# A nanobody against a Nocardia DUF3558 protein

The target is a DUF3558 domain-containing protein from Nocardia, possibly just one domain of it.

Target sequence: MAVLGAMSLVAGCGTDSAGKATPSTSTDTSTATAALWDPCTAIPDSVLLKVGVDPATEKSGVGGIEEPGFKICSWNNDDFSIGIFSTNHSVDEFENKPDNTQLRDVSVAGRSAVEHRLASDRFDEVCGLIVPADQGAVQILLRNRSSSKNVVAPCDRVATVGSQVVPTFPE

Starting nanobody: QVQLAESGGGLVQPGGSLRLSCSASGGINDFYYAGWYRQAPGKQRELVASIYLLFFESTNYADSVKGRFTISRDNVEKRVYLEMNNLKPEDTAVYYCNADNLYDHYWGQGTQVTVSS

The predicted pose of the binder on its target:
Amino acid sequence: MAVLGAMSLVAGCGTDSAGKATPSTSTDTSTATAALWDPCTAIPDSVLLKVGVDPATEKSGVGGIEEPGFKICSWNNDDFSIGIFSTNHSVDEFENKPDNTQLRDVSVAGRSAVEHRLASDRFDEVCGLIVPADQGAVQILLRNRSSSKNVVAPCDRVATVGSQVVPTFPE
Amino acid sequence: QVQLAESGGGLVQPGGSLRLSCSASGGINDFYYAGWYRQAPGKQRELVASIYLLFFESTNYADSVKGRFTISRDNVEKRVYLEMNNLKPEDTAVYYCNADNLYDHYWGQGTQVTVSS
Repeated sequence: MAVLGAMSLVAGCGTDSAGKATPSTSTDTSTATAALWDPCTAIPDSVLLKVGVDPATEKSGVGGIEEPGFKICSWNNDDFSIGIFSTNHSVDEFENKPDNTQLRDVSVAGRSAVEHRLASDRFDEVCGLIVPADQGAVQILLRNRSSSKNVVAPCDRVATVGSQVVPTFPE
Repeated sequence: QVQLAESGGGLVQPGGSLRLSCSASGGINDFYYAGWYRQAPGKQRELVASIYLLFFESTNYADSVKGRFTISRDNVEKRVYLEMNNLKPEDTAVYYCNADNLYDHYWGQGTQVTVSS
């Protein structure tokens, strides 16, 4: 009977799922953060070693603090550090931050990205990549050590790092 | 080498105010994070206030100081401040500044704050 099929569509689709889902998503930023792709667990040590950072230097968060709407992981070596920032903020939101400057559309490992500097970067040590993802975005921030004798422009270095780590990023 | 230095500690009566300052020597570029911690005798070091400069500038406070203490920064002088108002005897501690640039953690030597009548 065609009537049974119409009843299933009305009962299954319209009212229960939409109404209940909306209140729970509006009340808990910590739940949204917990659902983010986690660079500390998702990026294999083999990729980190190819990049040249030491997996034993892994740190979660910044200053021991978790930031709502972010999962943050960082690693370093004697020459540079990388921070990977998984977030539910959009690429457009990053582009509108006043400290993000010199924005340039690039391609990294076949994915679209935005390269940027920081206005606060007095010594030209930092370059970043912002890669769109279904959850929002993943940002790479690379900082050169001022004491390093291996001088590489930070945007060249972040492009090399990105070629290895971006394939691990979520869609 | 980067070194952090705290100043502004001292002896104050209950209800009084102090302003702590943290500065970096050695020409540091920037921090993604700066914080004030305190340690009372026989206690573990605890976070008091932090300022975070990643996506937006944001501040965070321990419940025990919220509404009484204010963290701020001076972009020109590259300093971090802790304004402490309505001080209580339980605020007595050595106060340390901390900064993090994803690469290194820096700690100051500490400044004593004593609140007593």

Residues are numbered sequentially along each chain, not by an antibody scheme. All structures and binding effects here come from computation, not measurement.

The nanobody starts with all three CDRs on the target. In CDR1, Tyr32 rests on the target's Leu141, and Tyr33 on its Val62, Gly63 and Ile65. CDR2 lays Leu54 and Phe55 against a patch containing the target's Phe70, Phe85 and Phe94. In CDR3, Asp100 and Asp104 form salt bridges with the target's Lys59 and Arg145, while Leu102 and Tyr103 lie against its strands. Each mutant is made from, and compared with, the best design so far, called the parent.

## 1. Phe55 to Tyr

Consider Phe55 to Tyr in CDR2: predicted affinity is essentially unchanged. Phe55 sits among the target's Phe70, His89, Glu93, Phe94 and Lys97. The pose shifts, and tyrosine keeps only Phe94 while adding packing and a hydrogen bond with Gln139. The binder's Phe56 takes over several vacated contacts, which may explain the even result. The parent stays.

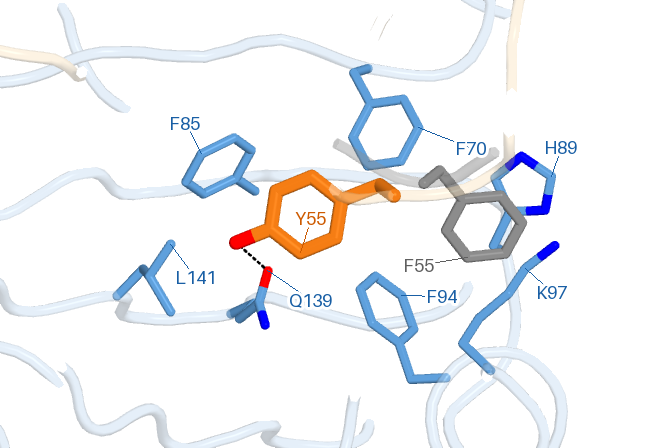
Phe55 to Tyr near the target's Phe70, Phe94 and Gln139, with the old side chain gray, the new one orange and target residues blue. Throughout, dashed lines are the polar contacts of just the one model drawn; a bond that most other predictions lack is treated as absent in the text.

## 2. Leu54 to His

If Leu54 becomes His, binding is predicted to improve. Leucine packs against the target's Phe85; in a shifted pose, histidine reaches both Phe85 and Phe70. A flat ring plausibly suits these aromatic neighbours, despite the loss of hydrogen bonds to the target's Lys97 and Ser120. His54 is carried forward.

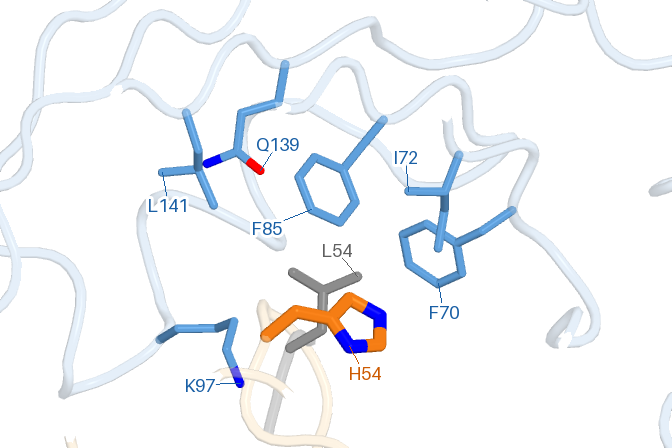
Leu54 to His beside the target's Phe70 and Phe85.

## 3. Asp100 to Tyr, Asn101 to Glu, Tyr103 to Trp

Asp100 to Tyr, Asn101 to Glu and Tyr103 to Trp, all in CDR3, together register as a likely tie in affinity. Tyr100 gives up the salt bridge to the target's Lys59. Glu101 gains one with the target's Arg143 but approaches its like-charged Glu125. As the pose shifts, Trp103 leaves the target's Asn76 and Arg145 for a surface including Val62, Ser74 and Phe85. Gains and losses may cancel, and none of the three is kept.

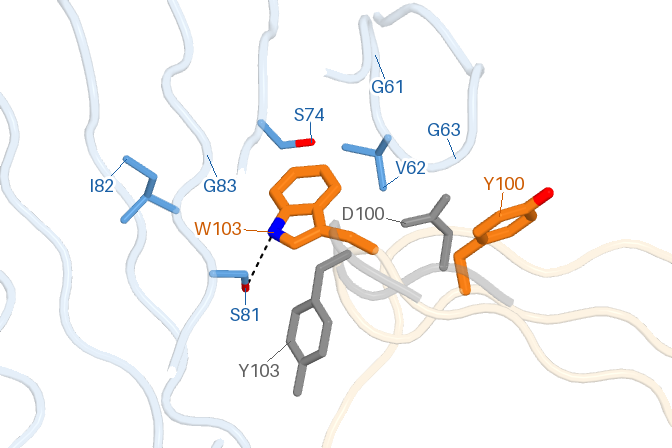
Tyr103 to Trp and Asp100 to Tyr near the target's Val62, Gly63, Ser74 and Ser81.

## 4. Tyr52 to Phe

With Tyr52 changed to Phe, modelled affinity holds steady. This CDR2 tyrosine hydrogen-bonds to the target's Glu67 and to the backbone of Val62 and Ile65. Phenylalanine loses those bonds but packs along more of the same loop, adding Glu66 and Pro68. The hydroxyl seems dispensable here, but the parent stands.

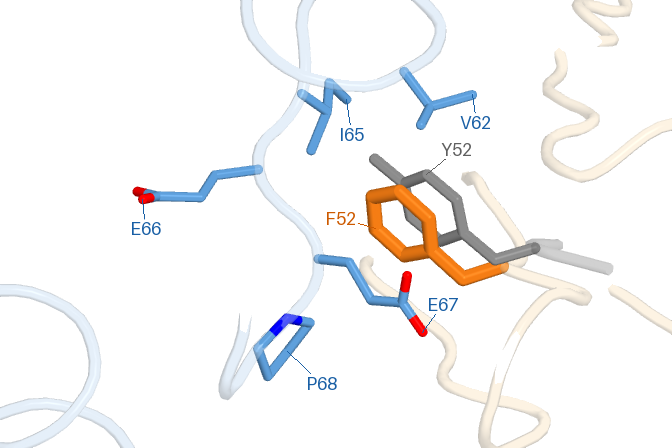
Tyr52 to Phe along the target's Val62, Ile65, Glu67 and Pro68.

## 5. Leu102 to Val

The Leu102 to Val mutant looks like a wash in the model. Leucine packs against the target's Val62, Ser74 and Phe85, whereas the shorter valine only grazes the surface. The binder's Tyr32 picks up the target's Val62, perhaps compensating. Leu102 stays.

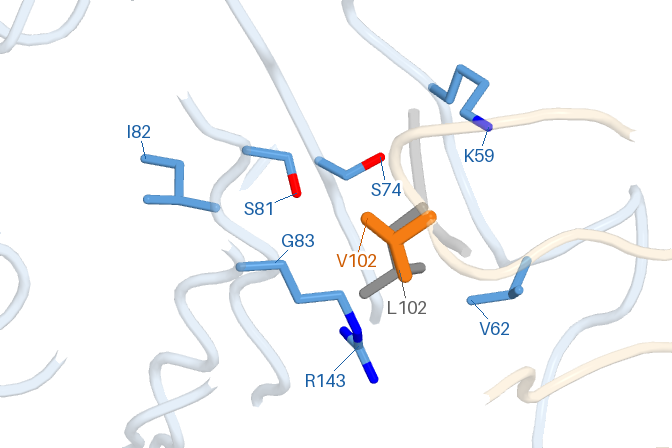
Leu102 to Val near the target's Val62, Ser74 and Ser81.

## 6. Asp104 to Glu

There is reason to expect that Asp104 to Glu makes binding neither stronger nor weaker. Both acids form a salt bridge with the target's Arg145, a flexible partner that can presumably accommodate either length. The parent is retained.

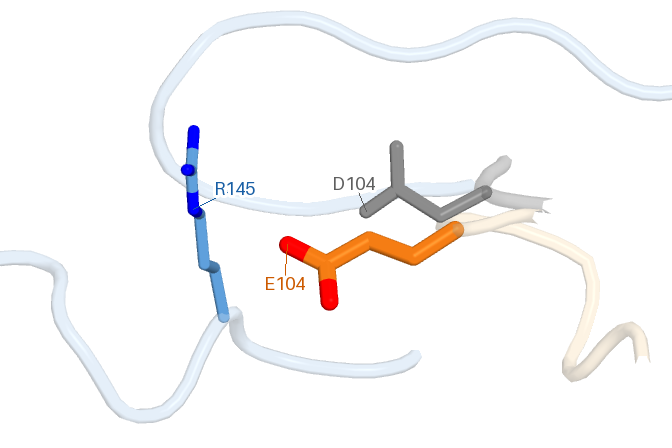
Asp104 to Glu opposite the target's Arg145.

## 7. Tyr103 to Phe

Consider Tyr103 to Phe: predicted affinity rises. The hydrogen bond to the target's Arg145 goes, but the ring keeps its packing on Asn76, Ser81 and Arg145 and adds Phe80, Arg143 and Asn144. Its backbone also bonds to the target's Lys59. Removing the hydroxyl probably lets the ring settle more fully. This mutant becomes the parent.

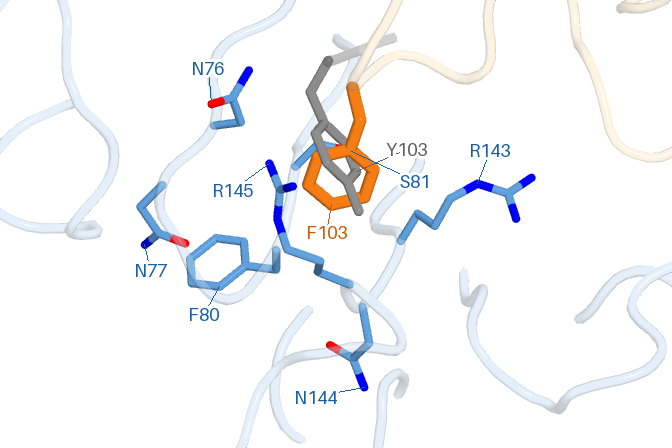
Tyr103 to Phe among the target's Asn76, Phe80, Arg143 and Arg145.

## 8. Phe55 to Tyr

If Phe55 to Tyr is introduced into this newer parent, binding is expected to weaken. Tyrosine keeps most of the ring's contacts, but loses the target's Glu93 and finds no partner for its hydroxyl. The binder's Tyr52 also loses backbone bonds along the target's Val62 loop. The same mutation was neutral earlier, so its cost appears to depend on the surrounding pose. Phe55 stays.

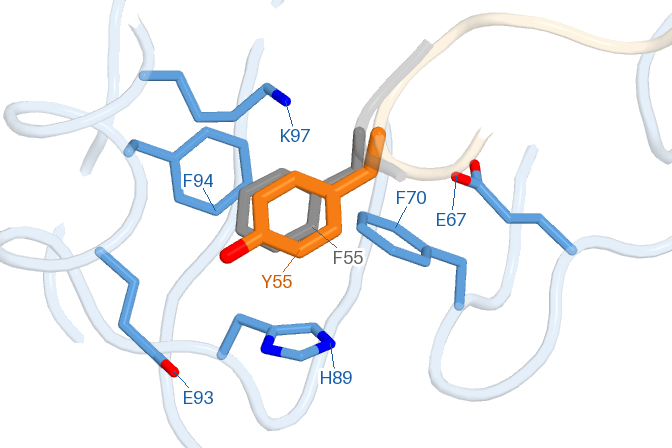
Phe55 to Tyr among the target's Phe70, His89, Glu93 and Phe94.

## 9. Tyr32 to Ile, Phe55 to Val, Ser58 to Thr

Tyr32 to Ile, Phe55 to Val and Ser58 to Thr together signal a loss of predicted affinity. Ile32 trades the target's Leu141 and a hydrogen bond to Arg143 for contact with Val62. Val55 holds only the target's Phe94, though the binder's Phe56 partly fills in. Thr58 gains a hydrogen bond to the target's Glu67, while His54 loses its own. No single mutation can be blamed, and all are dropped.

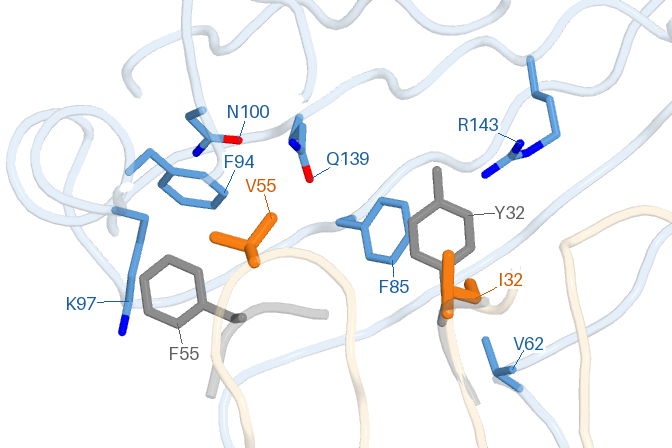
Phe55 to Val and Tyr32 to Ile, with the target's Val62, Phe94 and Arg143.

## 10. His54 to Glu

With His54 changed to Glu, computed affinity falls sharply. In this parent, histidine packs on the target's Glu67, Phe70 and Phe85 and hydrogen-bonds to Glu67 and Gln139. Glutamate loses all of that and sits near the target's Asp99. Lost packing and charge repulsion probably both contribute. His54 is retained.

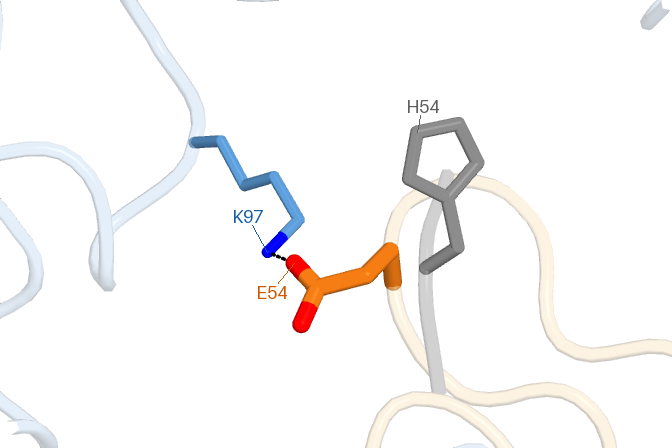
His54 to Glu near the target's Lys97, with the old binder laid onto the new pose.

## 11. Asp30 to Leu, Phe55 to Ala, Leu102 to Tyr

The mutant combining Asp30 to Leu, Phe55 to Ala and Leu102 to Tyr looks like a big step backward for predicted binding. The model cannot place it reliably, so there are no new contacts to read. Alanine removes the ring that sat against the target's Phe70 and Phe94, and tyrosine might crowd the strands around its Ser74. CDR1 also loses a charge. These are only possible causes, and the parent stays.

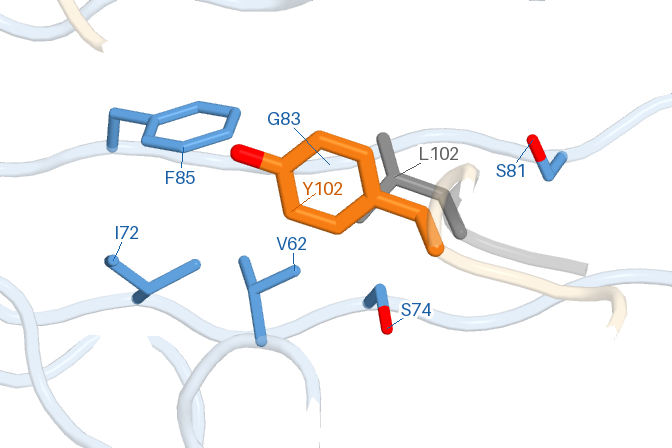
Leu102 to Tyr near the target's Val62, Ser74 and Phe85, with the mutant laid onto the parent's pose.

## 12. His54 to Leu

There is reason to expect that reverting His54 to Leu makes binding much weaker. Leucine still touches the target's Glu67 and Phe85, but misses Phe70 and cannot make histidine's hydrogen bonds to Glu67 and Gln139. Taken with the glutamate result, this suggests the site wants a ring that can also hydrogen-bond. His54 remains.

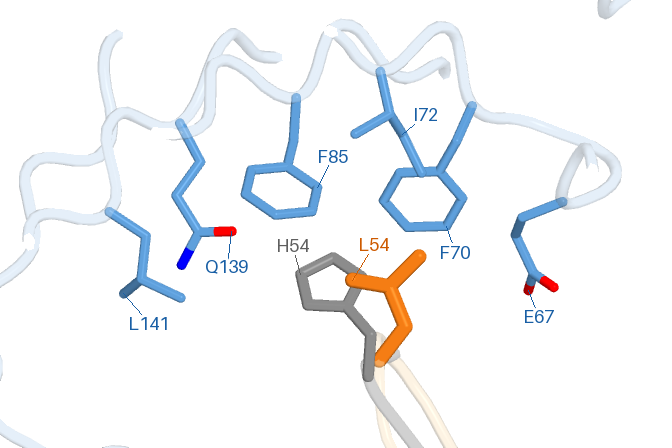
His54 to Leu among the target's Glu67, Phe70, Phe85 and Gln139.

## 13. Tyr32 to Phe, Phe55 to Tyr, Phe56 to Arg

Consider Tyr32 to Phe, Phe55 to Tyr and Phe56 to Arg together: predicted affinity drops. Phe32 keeps the target's Leu141 but loses the hydrogen bond to Arg143. Tyr55 gains bonds to the target's His89 and Glu93 while letting go of Lys97. Arg56 only brushes the surface where phenylalanine packed on the target's His89. The new polar contacts apparently fail to cover the losses, and the set is discarded.

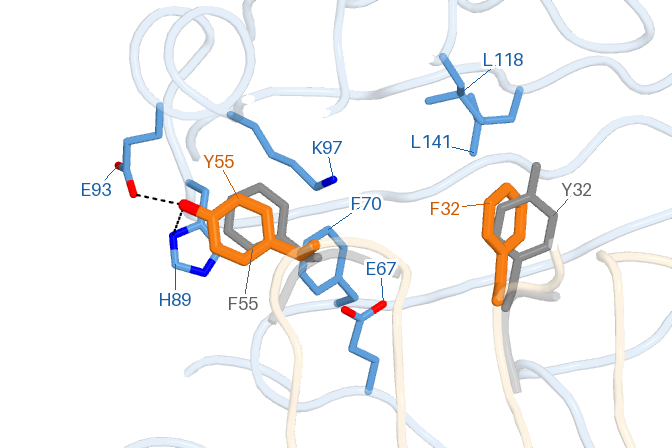
Phe55 to Tyr and Tyr32 to Phe, with the target's His89, Glu93, Lys97 and Leu141.

## 14. Tyr33 to Phe, Tyr52 to Phe, Phe55 to Val

If Tyr33 to Phe, Tyr52 to Phe and Phe55 to Val are introduced together, binding is predicted to improve. Phe33 keeps the same target contacts. Phe52 gives up its hydrogen bonds to the target's loop and reaches Phe70, Ile72 and Phe85. Val55 touches only the target's Phe94 and Lys97, while the binder's Phe56 gains Phe70 and Glu93, and His54 gains Phe94 but leaves Glu67.

CDR2 seems to repack as a unit. Phe52 alone was neutral in an earlier parent, and Val55 appeared in a mutant that fared worse, so no one mutation earns the credit. All three are carried forward.

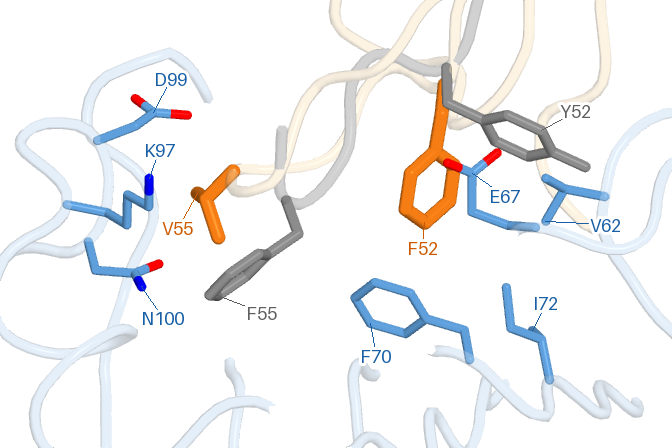
Tyr52 to Phe and Phe55 to Val near the target's Val62, Phe70, Ile72 and Lys97.

## 15. Leu102 to Gly

Leu102 to Gly points to a loss of predicted affinity. Leucine packs on the target's Ser74 and makes a backbone hydrogen bond to Asn76; glycine loses both. Since valine was tolerated earlier, some side chain may be needed to fill space or steady CDR3. Leu102 stays.

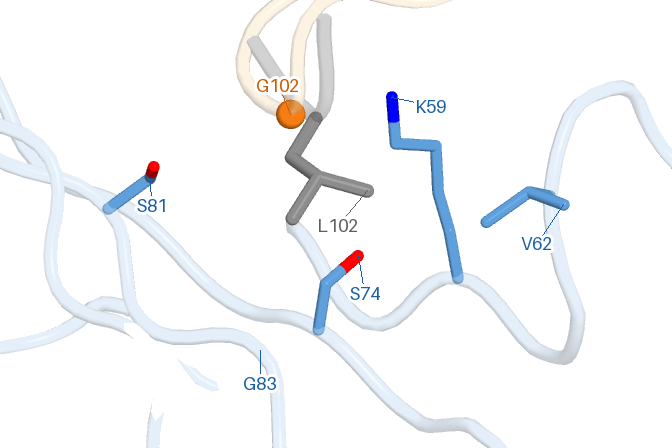
Leu102 to Gly near the target's Lys59, Ser74 and Ser81.

## What this target wants

The best design is mutant 14, which carries Tyr33 to Phe, Tyr52 to Phe, Leu54 to His, Phe55 to Val and Tyr103 to Phe. It has a confidently modelled interface and is predicted to bind far better than the starting nanobody.

Final sequence: QVQLAESGGGLVQPGGSLRLSCSASGGINDFYFAGWYRQAPGKQRELVASIFLHVFESTNYADSVKGRFTISRDNVEKRVYLEMNNLKPEDTAVYYCNADNLFDHYWGQGTQVTVSS

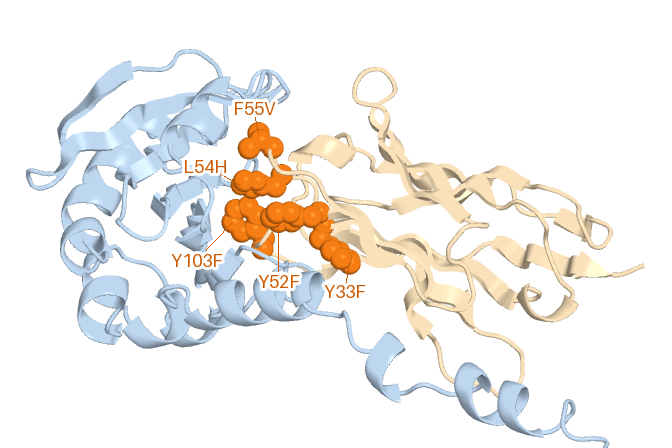
The final complex, with the target pale blue, the binder pale orange and side chains that differ from the start as orange spheres.

The predictions favor a CDR2 that covers the target's aromatic patch of Phe70, Phe85 and Phe94. The clearest preference is histidine at binder position 54, packing on those rings and bonding to the target's Gln139. Phenylalanines at 52 and 56 flank it, and in that arrangement a small hydrophobic residue suffices at 55.

In CDR3, the models favor phenylalanine at 103 against the target's Phe80, Arg143 and Arg145, and an aliphatic side chain at 102. The best design also keeps Asp100 paired with the target's Lys59, a ring at 33 on its Val62 loop, and Tyr32 bonded to its Arg143, though none of these was tested alone.

The predictions argue against glutamate or leucine at 54, glycine at 102 and tyrosine at 55. They also caution against choosing side chains for hydrogen bonds alone: on this surface, a well-seated ring can be worth more than a hydroxyl.